Designing a minibinder for the RRM domain of C902.04

The target is the RRM domain of the uncharacterized RNA-binding protein C902.04 from Schizosaccharomyces pombe: TALEVRNIPEEHFNEENIRSFFSKFGVLEKVELNPTHHSCVLEFTSHEAANNAWSSPEPIFNNRFIKIFWYNP

The starting design is a helical minibinder of 88 residues: QSLPMSIIRELLRALAKDENVNINFYLNKIQQALGRPFSSSQQEAAFDIIEEFDARIEILIKQGASEEDKDALIDKYEEKFEERVLNQ

The two are predicted to dock like this:
Amino acid sequence: TALEVRNIPEEHFNEENIRSFFSKFGVLEKVELNPTHHSCVLEFTSHEAANNAWSSPEPIFNNRFIKIFWYNP
Amino acid sequence: QSLPMSIIRELLRALAKDENVNINFYLNKIQQALGRPFSSSQQEAAFDIIEEFDARIEILIKQGASEEDKDALIDKYEEKFEERVLNQ
């Protein structure tokens, strides 16, 4: 139910921007920023919401090079 | 041509048309077609190949290159993707 998003440009690397973009896929439980890696971990409240974000054809922040992975702690 | 190779060609063609597509979407479809996820190494190689292609195709687009020249670059990068990502 968690995703990792990598290579986020600094201009979008804040919780407000990240929540604004990803909340369209479902309710976010937690957003953990990792500034040293320009990445974040997104926890959705449901697997369906996480899967919607994972499988979306929409470019993240209109940037085709932002990467999204299933998060494995 | 296999389904994974069809999907990568579709992505490279979209980039050659300067479309702003979600690269993750295509890579996820390739993994679904293969029936297994990429390893971390495969995922990294996939993005490296696609990013390199995007930089080179953008030069051709700006130069007004023919469809034949763009297709040749697509063919080259399909082969690189298969060799470096799928056959890893």
């Amino acid at each position: 139910t968690a995703l990792e998003v990598r290579n986020i440009p600094e201009e979008h690397f804040n919780e407000e921007n990240i929540r604004s973009f990803f909340s369209k896929f479902g309710v976010l439980e937690k957003v953990e920023l990792n500034p040293t890696h320009h990445s974040c971990v997104l926890e959705f409240t449901s697997h369906e919401a996480a899967n919607n974000a994972w499988s979306s054809p929409e470019p993240i922040f209109n940037n085709r090079f932002i990467k999204i992975f299933w998060y494995n702690p | 041509q296999s389904l994974p190779m069809s999907i990568i060609r579709e992505l490279l063609r979209a980039l050659a048309k300067d479309e702003n597509v979600n690269i993750n979407f295509y890579l996820n479809k390739i993994q679904q077609a293969l029936g297994r996820p990429f390893s971390s190494s495969q995922q990294e190689a996939a993005f490296d190949i696609i990013e390199e292609f995007d930089a080179r195709i953008e030069i051709l687009i700006k130069q007004g290159a023919s469809e034949e020249d763009k297709d040749a670059l697509i063919d080259k990068y399909e082969e690189k993707f298969e060799e470096r990502v799928l056959n890893q």

The site runs from the target's helical Trp54 and Ser55, through a loop spanning Ser56 to Ile66, into a strand carrying Lys67, Ile68 and Phe69, with Arg6 on another strand. It offers exposed backbone groups, nonpolar surfaces and positive charges. The binder meets it mainly with helices 2 and 3 and the loop before helix 2.

All structures and binding effects here are computed estimates, untested by experiment. Each variant is made from the running best, initially the starting design, and compared with it.

1. Does S40H do anything to binding at all? Not really: it is predicted to be neutral and is not kept. The binder's Ser40, in helix 3, has no steady target contact, and histidine only grazes the target's Arg6. Elsewhere, binder Glu44 gains a salt bridge to that arginine, while binder Asn28 loses its hydrogen bond to the target's Trp54 backbone.

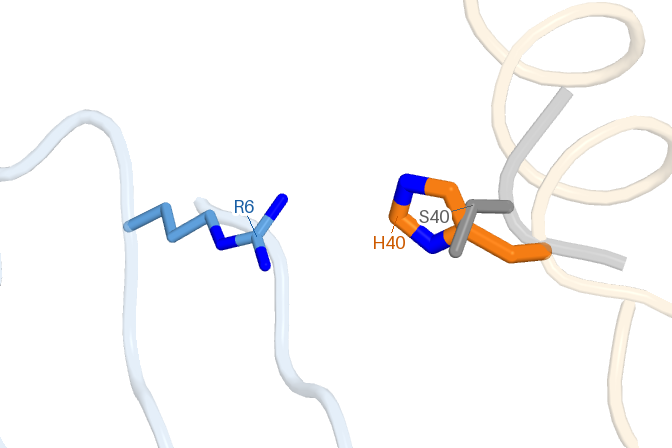
S40H near the target's Arg6, with the old side chain gray, the new one orange and the target blue. In every panel, a dashed line is a polar contact in that particular model; a bond that most other predictions lack is treated as absent in the text.

2. Does F47S improve binding to the target? No, it makes predicted binding worse. The binder's Phe47, in helix 3, lies against the target's Lys67, and with serine the complex has no reliable modeled arrangement. A small polar side chain probably cannot cover the lysine's hydrocarbon stem as the ring does.

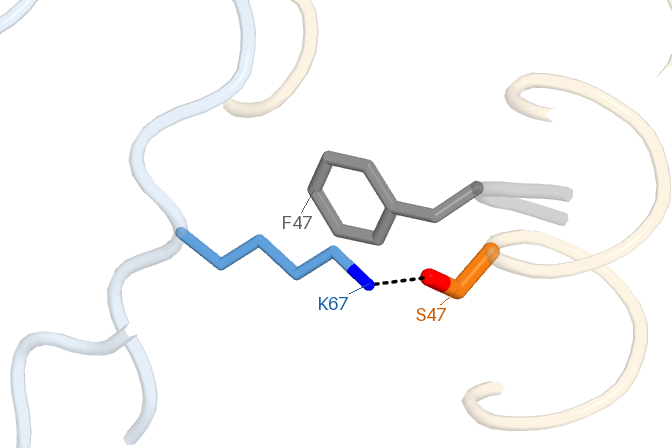
F47S beside the target's Lys67.

3. Do E19Y, N24E and F25N together cost us anything? Yes, predicted binding weakens. In the running best, the binder's loop residue Glu19 hydrogen-bonds through its backbone to target Arg64. In binder helix 2, Asn24 bonds to the backbone of target Ile66 and Ile68, and Phe25 rests on target Ser56 and Pro57. The variant cannot be placed with confidence, and no single mutation can be blamed.

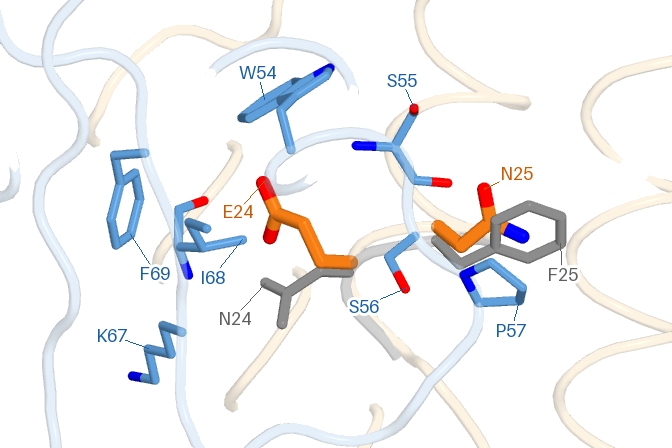
N24E and F25N laid onto the earlier design's pose, near target Trp54 to Pro57 and Lys67 to Phe69.

4. What's the verdict on N22L? Unfavorable, with weaker binding expected. The binder's loop residue Asn22 hydrogen-bonds to the backbone of target Ser56 and Glu58 and nestles against target Pro57 to Pro59. Leucine is bulkier and its side chain cannot form hydrogen bonds, which may explain why no clear binding position emerges.

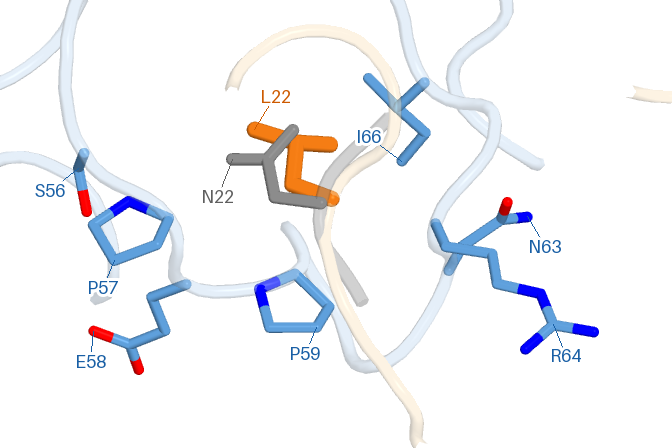
N22L beside the target's Ser56 to Pro59.

5. Does N20D affect binding at all? Yes, it is predicted to weaken it. The binder's loop residue Asn20 touches target Pro59 and hydrogen-bonds to both backbone and side chain of target Asn62. With aspartate, the docking becomes uncertain. The shape is nearly unchanged, so replacing a neutral amide with a negative charge is the likely problem.

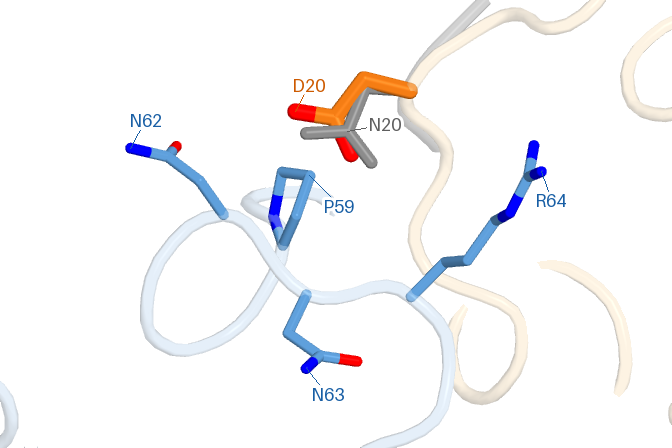
N20D near the target's Pro59 and Asn62 to Arg64.

6. Do N20I, V21I and F47Y improve binding? No, they are roughly neutral in the model, and the starting design stays. In the binder's loop, Ile20 still touches target Pro59 and Asn62 but gives up the hydrogen bonds, and position 21 remains peripheral. Binder Tyr47 keeps target Lys67, reaches target Phe69 and bonds to the target's Ile68 backbone, which also gains a bond from binder Gln43 and loses its bond from binder Asn24. Gains and losses may cancel.

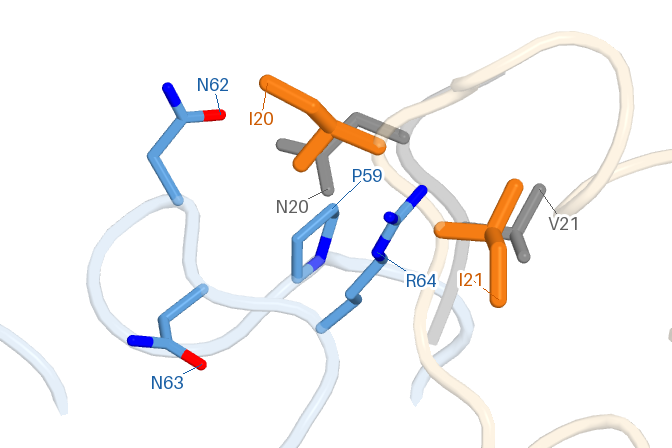
N20I and V21I near the target's Pro59 and Asn62 to Arg64.

7. Does N24I cost us anything in binding? Yes, computed binding falls. The binder's Asn24 fits against target Lys67 and Ile68 while hydrogen-bonding to the target's Ile66 and Ile68 backbone. Isoleucine yields no dependable complex, plausibly because its branched, nonpolar side chain leaves those backbone groups without a partner.

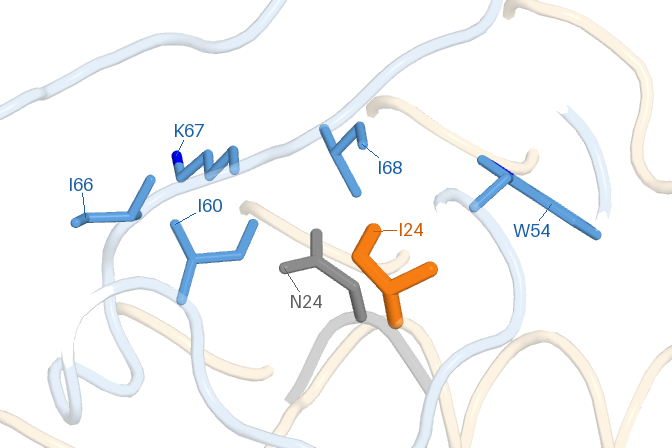
N24I beside the target's Ile66, Lys67 and Ile68.

8. What's the verdict on N22K? Unfavorable: predicted binding is weaker. The binder loses the compact amide that bonds to the backbone of target Ser56 and Glu58, and its placement becomes unclear. Lysine can donate hydrogen bonds, but it is probably too long to make them at such close range.

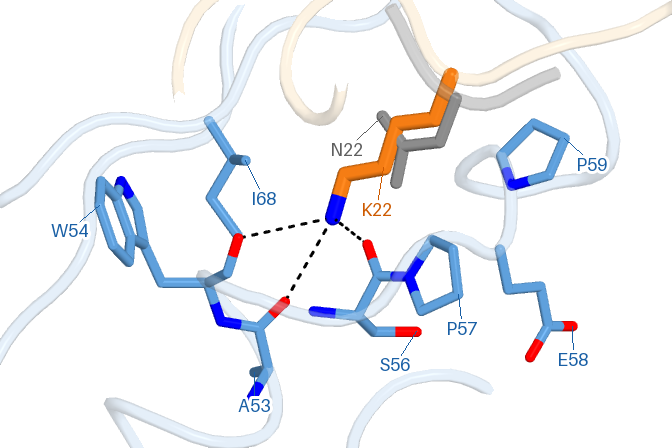
N22K near the target's Trp54 and Ser56 to Pro59.

9. Does N28A do anything to binding? Yes, it is predicted to strengthen it, and this variant becomes the running best. The binder's Asn28, in helix 2, touches target Trp54 and bonds to its backbone. Alanine gives up that bond but sits against both Trp54 and Ser55 of the target. Elsewhere, binder Gln31 meets target Trp54, binder Gln43 bonds to the target's Ile68 backbone, and binder Glu44 forms a salt bridge with target Arg6. The smaller side chain may let the binder settle closer.

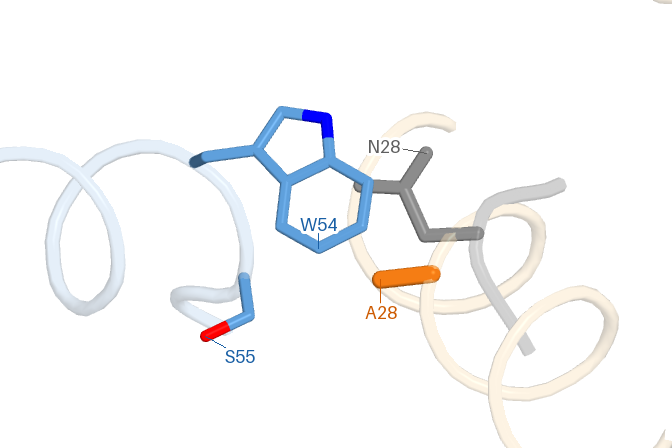
N28A beside the target's Trp54 and Ser55.

10. Does F47S improve binding in this new background? No, it makes predicted binding much worse. The binder's Phe47 now spans target Lys67 and Phe69, and serine again leaves the docking unresolved. The ring's broader contact here may account for the larger penalty.

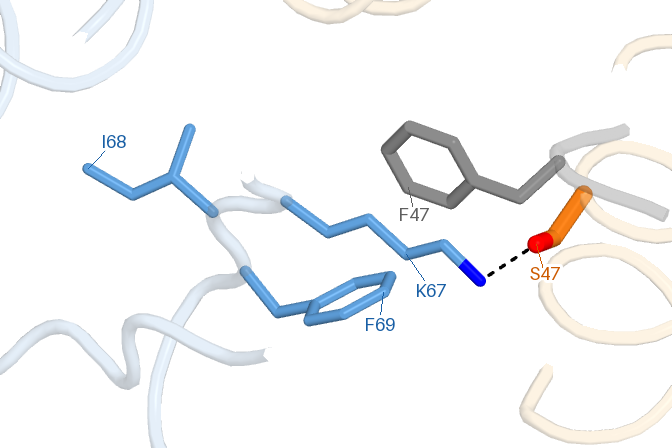
F47S beside the target's Lys67, Ile68 and Phe69.

11. Do Q43A, E51D and R84L cost us anything? No, modeled binding gains, and all three are carried forward. In binder helix 3, Ala43 keeps contact with target Phe69 but loses glutamine's bond to the target's Ile68 backbone. On the same helix, the shorter Asp51 keeps the salt bridge to target Lys67, though it and binder Ile23 no longer touch target Phe65. Binder position 84, in helix 4, has no steady target contact before or after. The contacts do not explain the gain, and no mutation can be credited alone.

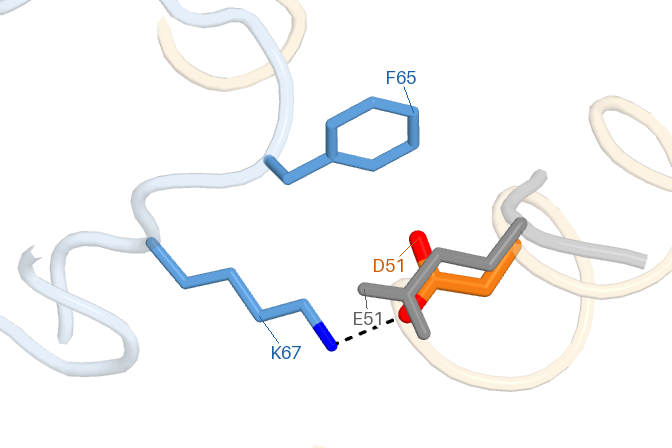
E51D near the target's Phe65 and Lys67.

12. What's the verdict on A43K? Strongly unfavorable, with far weaker binding predicted. The binder's Ala43 rests on target Phe69, whereas the lysine variant finds no convincing fit. Glutamine is accommodated here in earlier designs, so length alone is an unlikely cause. A positive charge may be unwelcome on a target face bearing Arg6 and Lys67.

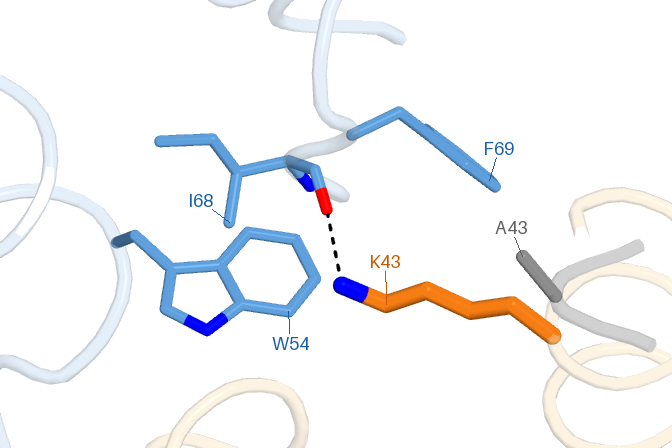
A43K near the target's Trp54, Ile68 and Phe69.

13. Do N20M, F25W and Q31L change binding at all? Yes, they weaken it greatly in the model. Binder Met20 trades a hydrogen bond to target Asn62 for packing along target Pro59 and Asn62 to Arg64, while binder Ile23 loses touch with that arginine. Binder Trp25 stays on target Ser56 and Pro57, and binder Leu31 on target Trp54. The lost contacts may contribute, but they do not clearly explain so large a drop.

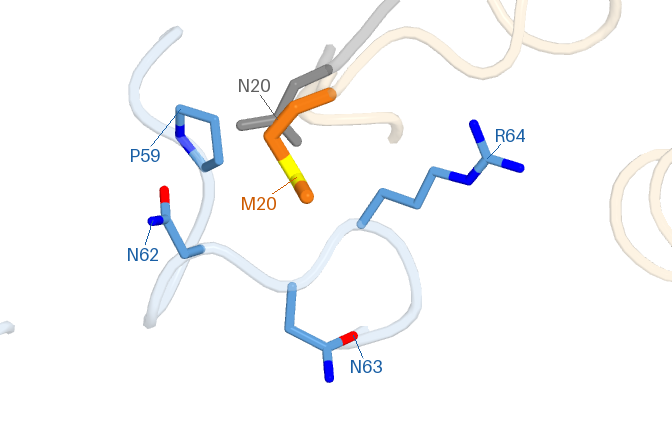
N20M beside the target's Pro59 and Asn62 to Arg64.

14. Does N22S improve binding to the target? Yes, predicted binding improves, and the mutation joins the running best. Binder Ser22 keeps the bond to the target's Ser56 backbone and the packing against target Pro57 and Pro59. Its contacts with target Glu58 disappear, as does a salt bridge between binder Asp18 and target Arg64. The contacts alone do not explain the gain, but a small hydroxyl side chain may fit this loop with less strain.

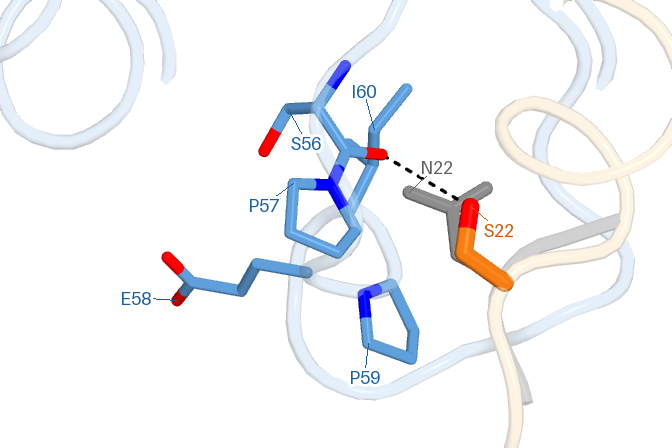
N22S beside the target's Ser56 to Ile60.

15. Do V21I, N24L and F47K cost us anything? Yes, a large loss of binding is predicted, with no trustworthy docking. Binder Val21 only skims target Pro59 and Arg64, so the other mutations are likelier causes. N24L removes the amide that bonds to the target's Ile66 and Ile68 backbone, and F47K replaces the ring on target Lys67 and Phe69 with a positive charge. Their effects cannot be separated here.

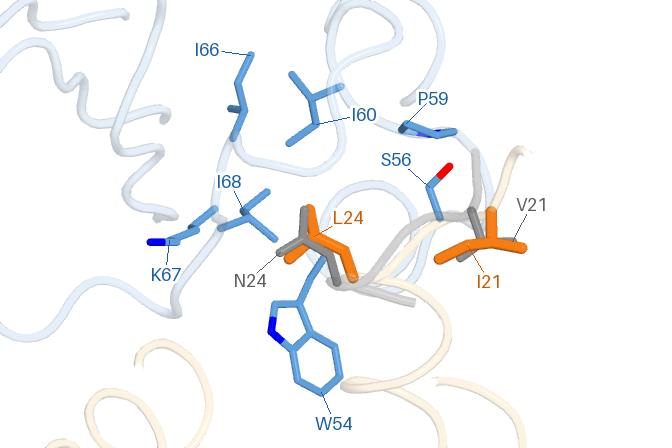
N24L and V21I laid onto the earlier design's pose, near target Pro59 and Ile66 to Ile68.

16. What's the verdict on S22H? Very unfavorable, with much weaker computed binding. The binder's Ser22 tucks against target Pro57 and Pro59 while bonding to the target's Ser56 backbone. Histidine gives no well-defined complex, probably because its ring needs too much room, in keeping with the results for leucine and lysine.

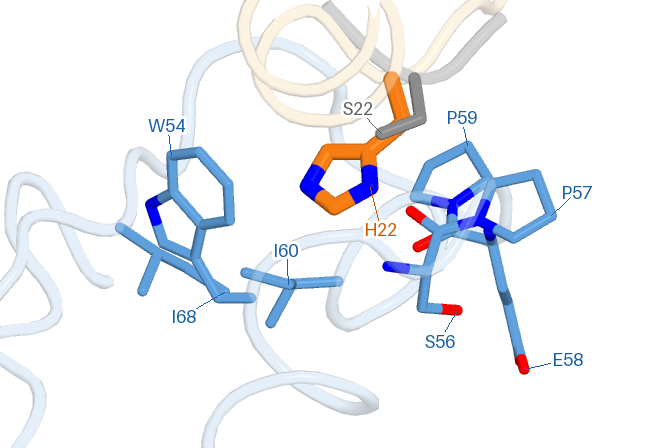
S22H beside the target's Ser56 to Ile60.

17. Does Q31T do anything to binding at all? Yes, it is expected to weaken it, so glutamine stays. The binder's Gln31, in helix 2, lies against target Trp54, which the shorter, branched threonine hardly reaches. Binder Glu44 gains contact with target Phe69, apparently without making up the difference.

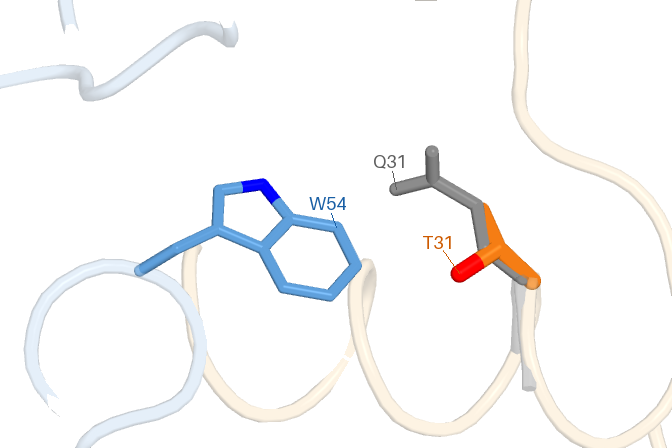
Q31T near the target's Trp54.

18. Do S22N, I23Y and D51W improve binding? No, they make predicted binding far worse, and the binder's position becomes uncertain. S22N reverses an earlier gain. I23Y puts a large ring in binder helix 2 where isoleucine meets target Arg64, and D51W removes the charge that pairs with target Lys67. Crowding and the lost salt bridge may both contribute.

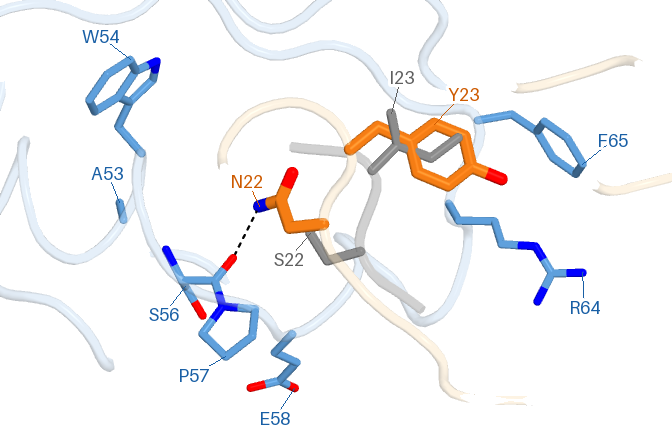
S22N and I23Y near the target's Ser56 to Glu58, Arg64 and Phe65.

The overall best is variant 14, which carries N22S, N28A, Q43A, E51D and R84L. Its interface is modeled with confidence, and it is predicted to bind far better than the starting design.

Its sequence is: QSLPMSIIRELLRALAKDENVSINFYLAKIQQALGRPFSSSQAEAAFDIIDEFDARIEILIKQGASEEDKDALIDKYEEKFEELVLNQ

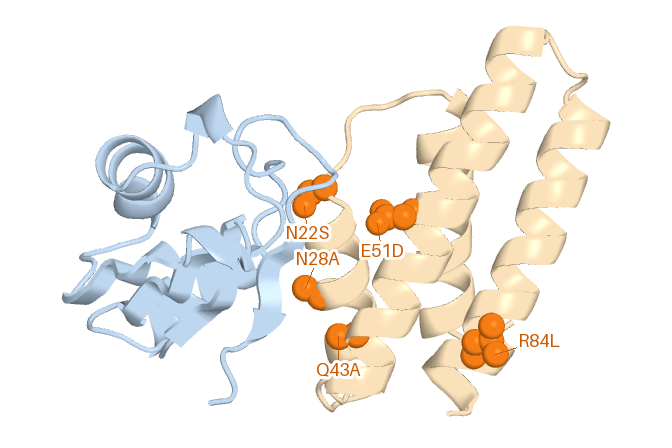
The final complex, with the target pale blue, the binder pale orange and side chains that differ from the start as orange spheres.

What does this target want from a binder? Along its exposed backbone, the predictions favor compact, neutral hydrogen-bonding side chains: serine at binder position 22 for target Ser56, and asparagine at 24 for target Ile66 and Ile68. Binder Asn20 suits target Asn62, although isoleucine is tolerated there alongside other mutations.

For packing, they favor a small alanine at binder position 28 and glutamine's reach at 31, both against target Trp54, and an aromatic ring at 47 across target Lys67 and Phe69. The best model also has binder Phe25 on target Ser56 and Pro57, binder Ala43 on target Phe69, and binder Leu15 and Ile23 on target Arg64. The binder's acidic Glu44, Asp51 and Asp54 pair with the target's Arg6, Lys67 and Arg64 respectively, though no variant isolates these salt bridges.

The predictions argue against bulky residues at binder position 22, nonpolar ones at 24, aspartate at 20, threonine at 31, lysine at 43 and serine at 47. They do not simply reward more hydrogen bonds: at 22 and 28, a smaller side chain is favored even though a bond is given up.